# Minibinder side chains against the ribosomal silencing factor RsfS from Bacteroidota

Target (ribosomal silencing factor RsfS): MKKKSAKSETEILVAEIVKGLEEKKGKNIVSLDLRGISNSVADFYVVCGGDSNTHVNALSGSVEVEVQKALDDKPWHIEGTSNGEWVLMDYVNVVVHIFQREQREHYNIEGLWADAVVKEYDEVA

Starting minibinder: MSEEEKKLKYDFLIEFFRIIMKIDKDPNATKEELLKEVEDLVKKFPKYRNSQYVKLLYREVRRR

Predicted structure:
Amino acid sequence: MKKKSAKSETEILVAEIVKGLEEKKGKNIVSLDLRGISNSVADFYVVCGGDSNTHVNALSGSVEVEVQKALDDKPWHIEGTSNGEWVLMDYVNVVVHIFQREQREHYNIEGLWADAVVKEYDEVA
Amino acid sequence: MSEEEKKLKYDFLIEFFRIIMKIDKDPNATKEELLKEVEDLVKKFPKYRNSQYVKLLYREVRRR
């Protein structure tokens, strides 16, 4: 007998965040499941790239719209919207990181969470 | 998560973001000044001293 795992509310939130990023053509969308890591700041991180400061801000706005619409939820805090090079959206159990491409490569935050369970949402060759 | 835990995390992330932007954007800040900023953050938020965010800060100071 096969048993399906039920999605947690946090996993549902991750899915809606990703949907918002896809709506505005976010690049290289990944999620990092940190629930097995004792010193993590959040249960999941979602990381996405954008092509410009305008695109990064559009991605952030799309996430807000999608999550509000689907779950009646809003971020606890957003940083970086005036800059548009790196936007941080804090949904408490999920933290979203949206970078312009150059900044994403520079910081390489996925490498710092090497022990996370990674899921990729972009096209895979 | 309690309201107190949410606020502690929020305060930490604000300071993290301020410091990482200073490392990236302030060409006049010295490594010594930036290292002190990171050390002060760690003293203020000891719960997060081993977080990947703190590791990132030290890495970026070193890269300067």

Every structure and every effect on binding described here was computed; nothing was measured.

## Helix 3 and the loop before it

Trial 1 combined two substitutions in the binder, S51R and L56Y. The pair was predicted to be strongly deleterious, so the reference stayed as it was. Ser51, in the loop before helix 3, had only slight contact with the target's Asn39 and Val41. Leu56, on helix 3, lay against the target's Leu112. The new model was too uncertain to show where Arg51 or Tyr56 went, so contacts cannot explain the loss or divide it between the two. One possible reason is that tyrosine is bulkier and more polar than the leucine it replaced beside a greasy residue.

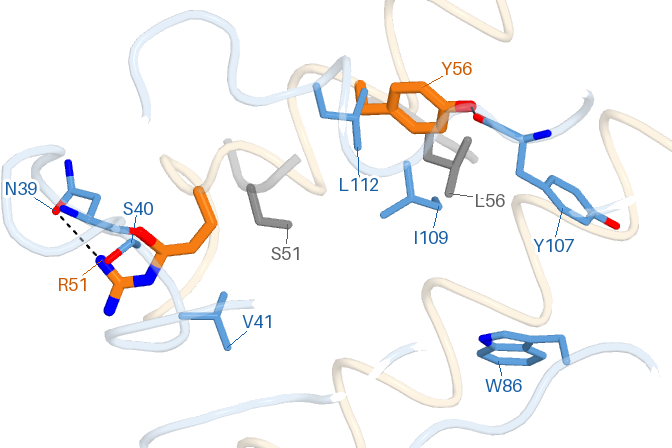
Close-up of S51R and L56Y, with the old side chains in gray, the new ones in orange and target residues including Val41, Tyr107 and Leu112 in blue. In every panel, a dashed line is a polar contact in that particular model; the text follows the consensus of the predictions, so the two can differ.

Trial 2 tested Q52D alone, near the start of helix 3. It was predicted to be beneficial, and Asp52 was carried into the reference. Gln52 had rested against the target's Trp113. Asp52 kept that contact and added a hydrogen bond to the same tryptophan. That extra polar contact is a plausible reason for the gain.

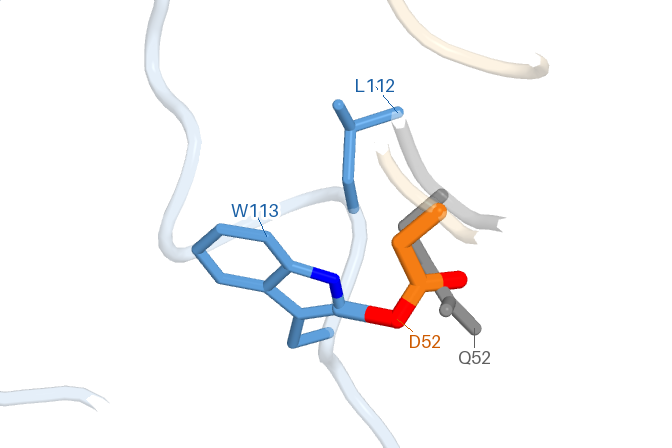
Close-up of Q52D beside the target's Leu112 and Trp113.

## Helix 1 near Asp90 and helix 3 near Tyr107

Trial 3 made three substitutions on helix 1: K7D, L8F and K9R. Together they were predicted to be beneficial, and all three joined the reference. Residue 7 had only slight contact with the target's Trp76 before and after, and residue 8 had no steady contact in either form. At position 9, Arg kept the salt bridge with the target's Asp90 and the hydrogen bonds to the backbone of Val41 and Val92, while also packing against Val92. Nearby, the binder's Tyr10 gained a hydrogen bond to Glu79, and Phe12 and Leu13 reached Val41, though Leu13 left Leu88. Arginine probably suits this spot because it keeps lysine's positive charge and offers more hydrogen-bonding groups, but the three changes were never separated.

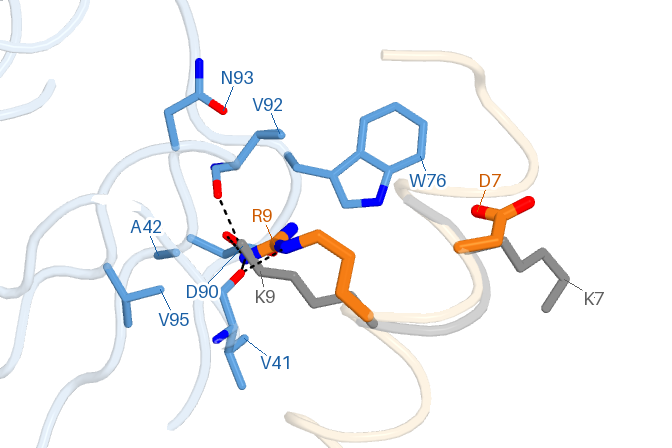
Close-up of K7D and K9R near the target's Trp76, Asp90 and Val92.

Trial 4 paired L56I with R59W, both on helix 3. The combination was predicted to be deleterious, and neither change was kept. Leu56 had touched the target's Tyr107 and Leu112; Ile56 touched Ile109 and Leu112 instead. Arg59 gave up its hydrogen bond to the backbone of Tyr107, and Trp59 lay against Tyr107 and Asn108. The binder's Glu60 also lost its hydrogen bond and packing with His106, while Arg63 gained a hydrogen bond to that histidine. Replacing a charged side chain with a large aromatic one may have disturbed this polar patch, but the isoleucine could share the blame.

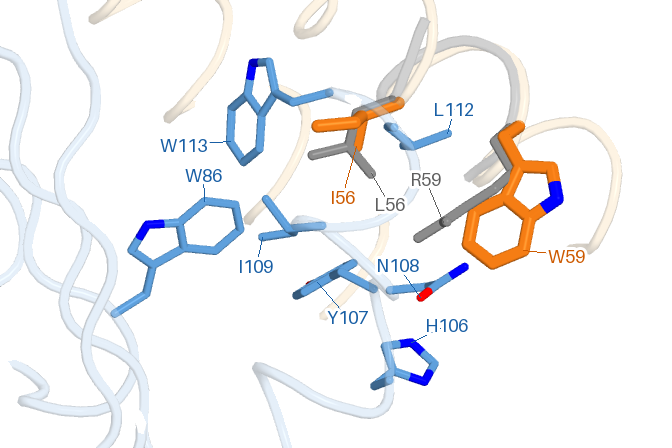
Close-up of L56I and R59W near the target's His106, Tyr107, Asn108 and Leu112.

Trial 5 changed a single helix 1 residue, D24Q. It was predicted to be neutral, so the reference kept Asp24. This aspartate sat close to the target's Glu85, a pairing of like charges. Gln24 removed that repulsion and formed a hydrogen bond to His106. On paper both changes look helpful, and the contacts do not show why no gain followed.

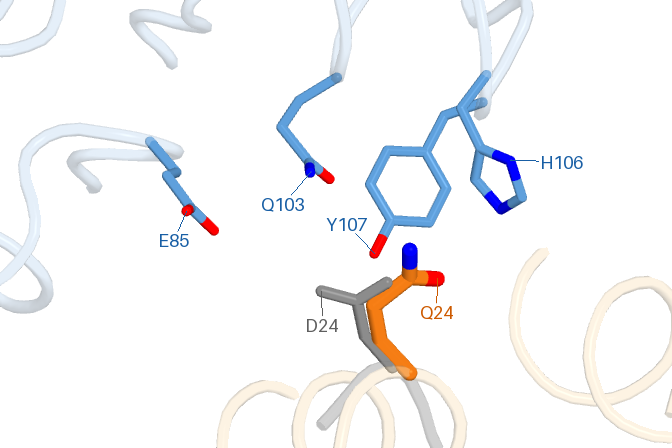
Close-up of D24Q near the target's Glu85, His106 and Tyr107.

Trial 6 brought together R9L and I20M on helix 1 with Y53M on helix 3. The set was predicted to be deleterious, and the reference did not change. Leu9 still touched the target's Val41 but lost the salt bridge with Asp90 and the hydrogen bonds to the backbone of Val41 and Val92. Met20 kept the contacts of Ile20 with Trp86 and Tyr107. Met53 held on to Val41 and Tyr45 but lost the hydrogen bond to His97 and the packing against His97 and Trp113. Asp52 picked up new hydrogen bonds to Asn39 and Tyr45. An uncharged leucine cannot pair with Asp90, which may have contributed, though the trial cannot weigh that against the loss of Tyr53.

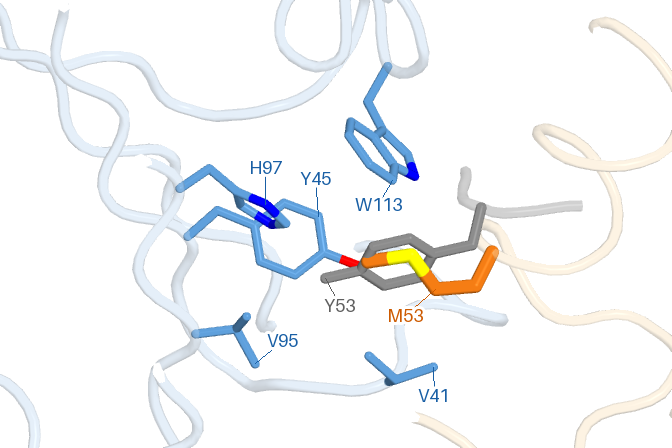
Close-up of Y53M near the target's Val41, Tyr45, His97 and Trp113.

## Leu56 and the middle of helix 1

Trial 7 returned to helix 3 with L56Y as its only substitution. It was predicted to be strongly deleterious, and Leu56 stayed. Tyr56 still touched the target's Leu112 and made a hydrogen bond to the backbone of Tyr107, where leucine had only packed. Meanwhile the binder's Arg59 lost its own hydrogen bond to that backbone, and Asp52 lost its packing against Trp113. The larger side chain may have pushed its neighbors out of place. This result also shows that L56Y could account for much of the loss in trial 1, while S51R remains unjudged.

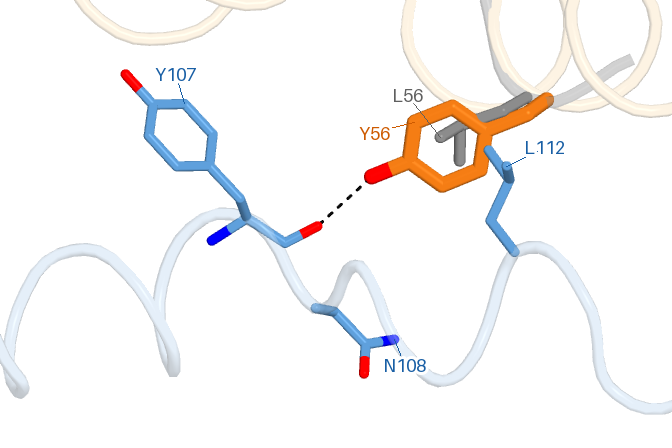
Close-up of L56Y near the target's Tyr107, Asn108 and Leu112, with the old binder laid onto the new pose.

Trial 8 combined F16G on helix 1 with D52V and L56I on helix 3. The trio was predicted to be strongly deleterious, and none of it was retained. Phe16 had rested against the target's Trp86, whereas Gly16 made no steady contact. Val52 lost both the backbone hydrogen bond to Trp113 and the packing there, touching Ile37 instead. Ile56 kept Leu112 but exchanged Tyr107 for Trp113. Glycine has no side chain with which to cover a tryptophan, a likely part of the problem, but the other two changes also altered contacts.

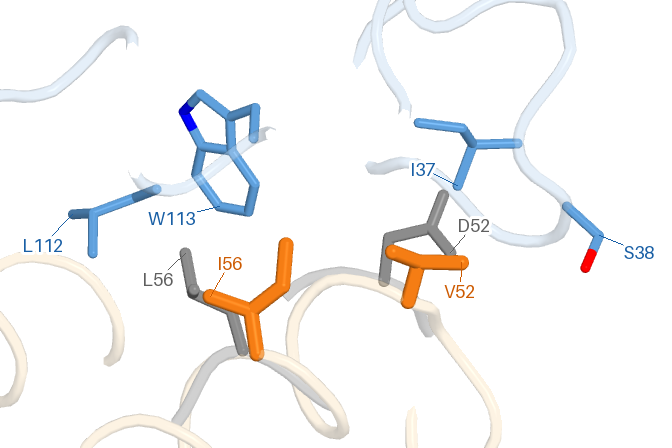
Close-up of D52V and L56I near the target's Ile37, Leu112 and Trp113, with the old binder laid onto the new pose.

Trial 9 altered two helix 1 residues, L13H and I20M. The pair was predicted to be strongly deleterious, leaving the reference untouched. Leu13 had packed against the target's Val41 and Asp90; His13 turned to His77, with a hydrogen bond, and to Leu88. Met20 kept Tyr107 but lost Trp86. Around them, Tyr10 lost its contacts with Trp76 and Glu79, and Phe12 lost Val41. A polar histidine may be a poor replacement for leucine beside Val41, but the share owed to Met20 is unknown.

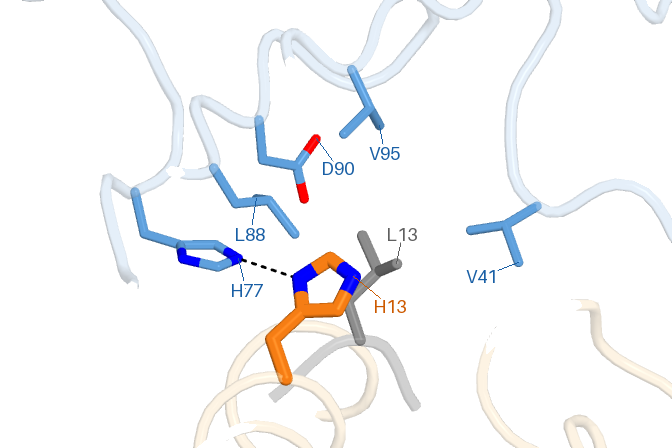
Close-up of L13H near the target's Val41, His77, Leu88 and Asp90.

## The face of helix 1 toward Trp76, Trp86 and Leu88

Trial 10 tested F16Y alone. It was predicted to be strongly deleterious, so Phe16 remained. Phe16 lay against the target's Trp86. The model with Tyr16 was too uncertain for its contacts to be read, so they offer no explanation. The substitution adds only a hydroxyl group, which suggests that this site may not accommodate the extra polar group.

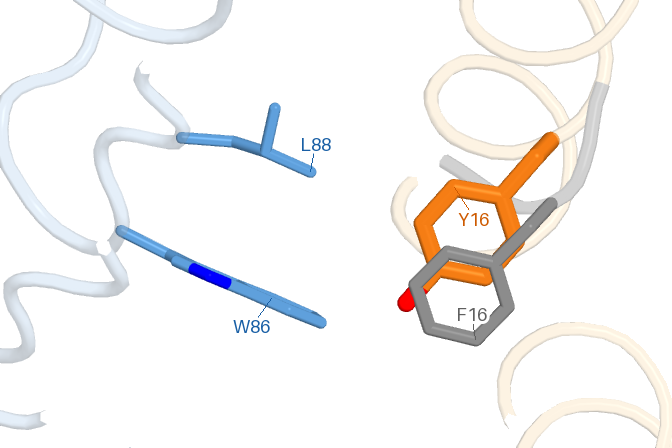
Close-up of F16Y near the target's Trp86 and Leu88.

Trial 11 joined Y10R on helix 1 to S51D in the loop before helix 3. Together they were predicted to be beneficial, and both entered the reference. Arg10 kept Tyr10's packing against the target's Trp76 and His77 but lost the hydrogen bond to Glu79. Asp51 came loosely near Asn39, Ser40, Val41 and Trp113, where Ser51 had no steady contact. Leu13 and Ile14 gained contact with His77, and Asp52 with Leu112, while Leu56 lost Tyr107. A positive charge may suit the area around Glu79 and Asp90 even without a direct salt bridge, but the gain cannot be assigned to either change.

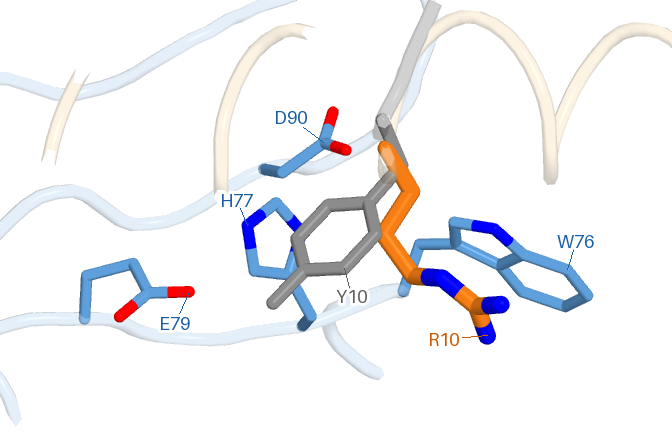
Close-up of Y10R near the target's Trp76, His77, Glu79 and Asp90.

Trial 12 made one substitution, F17L. It was predicted to be strongly deleterious, and Phe17 was kept. Phe17 touched the target's Glu79, Gly80, Trp86 and Leu88; Leu17 lost only Gly80 from that group. Leu13 moved from His77 to Leu88, and the close approach of Asp24 to Glu85 disappeared. The contact changes look small for so large a loss. Leucine's smaller, non-aromatic side chain may simply fill the site less well.

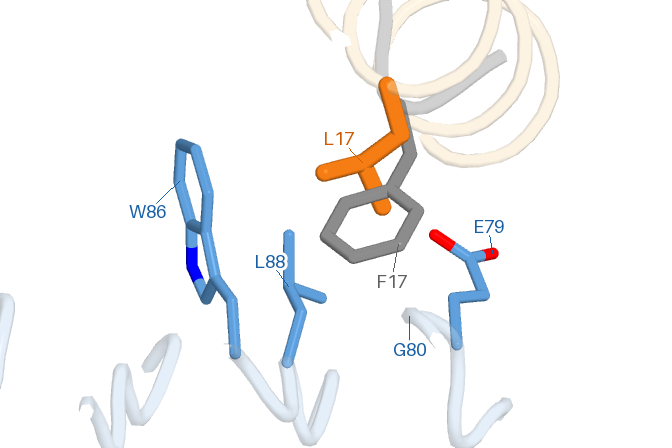
Close-up of F17L near the target's Glu79, Gly80, Trp86 and Leu88.

Trial 13 combined F16W, K47A and D52S. The set was predicted to be strongly deleterious, and the reference stood. Trp16 kept the target's Trp86 and added Leu88 and His97. Lys47, in the loop before helix 3, had only slight contact with Asn39, and Ala47 had none. Ser52 kept Leu112 and Trp113 and added a hydrogen bond to the backbone of Leu112. Arg59 lost its hydrogen bond to the backbone of His106. Most contacts survived or grew, so they do not explain the result; tryptophan may be too large for the site, but this is only a guess.

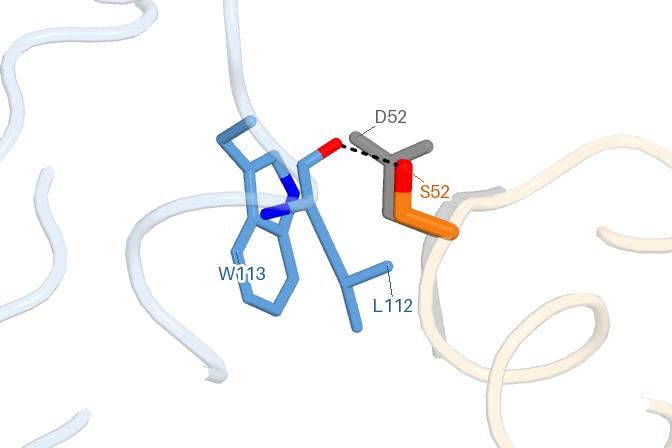
Close-up of D52S near the target's Leu112 and Trp113.

Trial 14 paired F17A with D52E. The two were predicted to be strongly deleterious, and neither was carried forward. Ala17 touched only Glu79, losing the target's Gly80, Trp86 and Leu88. Glu52 kept the contacts of Asp52 with Leu112 and Trp113. Met21 also lost Trp86, and Arg59 its hydrogen bond to the backbone of His106. Alanine is probably too small to cover this surface, though Glu52 was not tested separately.

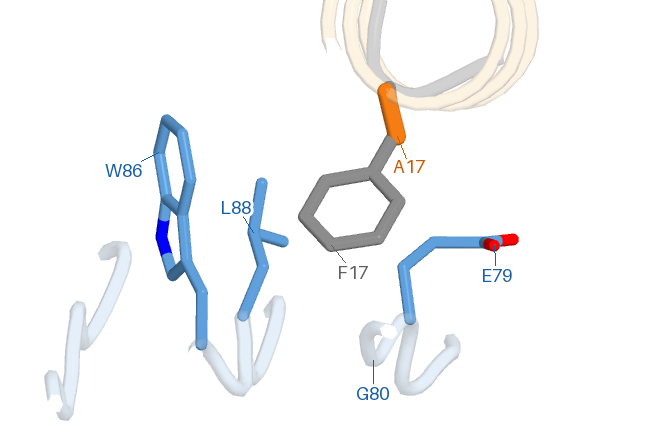
Close-up of F17A near the target's Glu79, Gly80, Trp86 and Leu88.

## The two ends of the charged contacts

Trial 15 changed R9M on helix 1 and E60F on helix 3. The pair was predicted to be strongly deleterious, and the reference was unchanged. Arg9 had its salt bridge with the target's Asp90, hydrogen bonds to the backbone of Val41 and Val92, and packing against Val92. Glu60 had a hydrogen bond to His106 and lay against His106 and Tyr107. The new contacts could not be read with confidence. Both substitutions removed a charge, which may matter, but their effects cannot be separated.

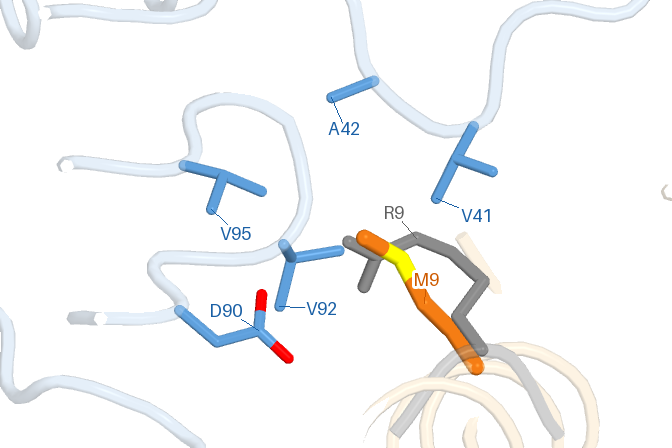
Close-up of R9M near the target's Val41, Asp90 and Val92.

Trial 16 combined E3L, R9K and D51S. This set was predicted to be neutral, so the reference kept Glu3, Arg9 and Asp51. Leu3 packed against the target's Trp76, which Glu3 had hardly reached. Lys9 kept the hydrogen bonds to the backbone of Val41 and Val92 but no longer showed the salt bridge with Asp90. Ser51 stayed loosely near Asn39 and Val41. Phe12 and Leu13 lost Val41, and Asp52 lost Leu112. Lysine's retained positive charge may have limited the damage, or gains and losses may have canceled.

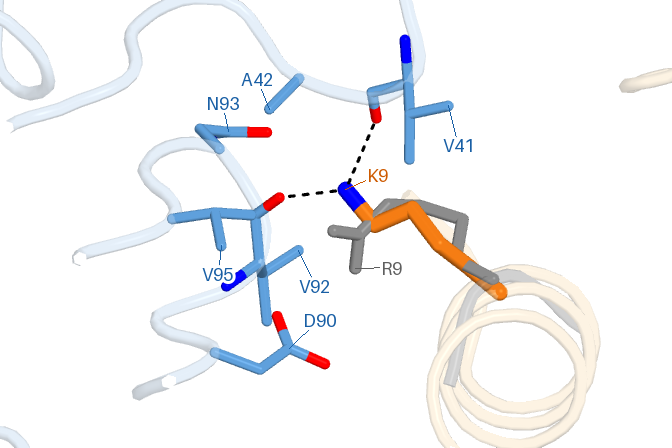
Close-up of R9K near the target's Val41, Asp90 and Val92.

Trial 17 joined I14K to F17L, both on helix 1. They were predicted to be strongly deleterious, and the reference held. Lys14 lay against the target's Glu79 rather than His77. Leu17 kept Glu79 and Trp86 but lost Gly80 and Leu88. The loss fits that of F17L alone, again perhaps because leucine fills less space than phenylalanine, so I14K cannot be judged.

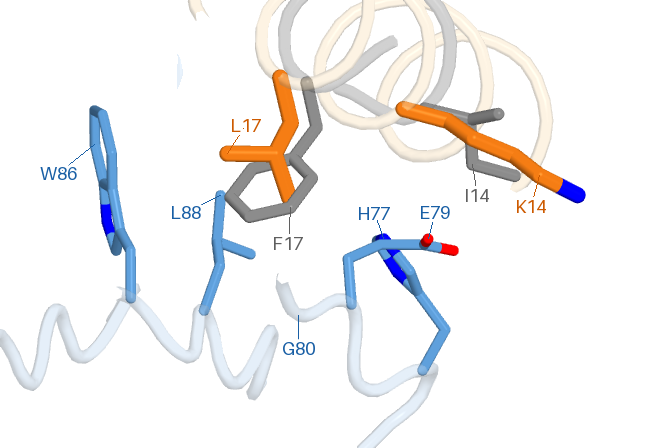
Close-up of I14K and F17L near the target's His77, Glu79, Gly80, Trp86 and Leu88.

## The final design and what this target wants

The best design was the reference set in trial 11. It carried K7D, L8F, K9R, Y10R, S51D and Q52D, and was predicted to be strongly beneficial relative to the start.

Final minibinder: MSEEEKDFRRDFLIEFFRIIMKIDKDPNATKEELLKEVEDLVKKFPKYRNDDYVKLLYREVRRR

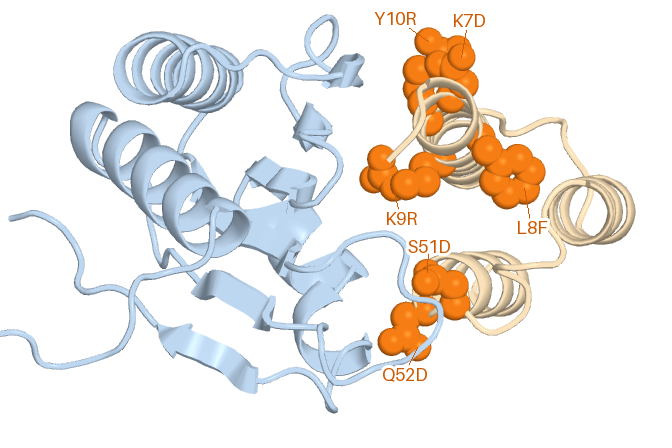
The whole final complex, with the target in pale blue, the binder in pale orange and the side chains that differ from the start as orange spheres.

The predictions favor phenylalanine at positions 16 and 17, against the target's Trp86 and its neighbors. F16Y and F17L each failed alone; glycine or tryptophan at 16 and alanine at 17 appeared only in losing combinations. Leucine is favored at 56, near Leu112: tyrosine was costly by itself, while isoleucine was tested only alongside other changes.

Position 9 appears to need a positive charge facing Asp90. Arginine came in with a beneficial set and lysine sat in a neutral one, whereas leucine and methionine appeared only in losing sets. Aspartate at 52 improved on glutamine near Trp113; its other replacements were always mixed with changes at Phe16 or Phe17, so they remain unjudged. Arginine at 10 and aspartate at 51 are supported only as a pair.

It also seems prudent to keep Leu13, Tyr53, Arg59 and Glu60, although the evidence for each comes from combinations. Position 24 looks more forgiving, since glutamine was neutral there. Above all, the predictions advise against shrinking the aromatic residues facing Trp86, adding a hydroxyl at 16 or 56, or removing the charge at 9. A longer list of contacts did not reliably mean a better predicted binder.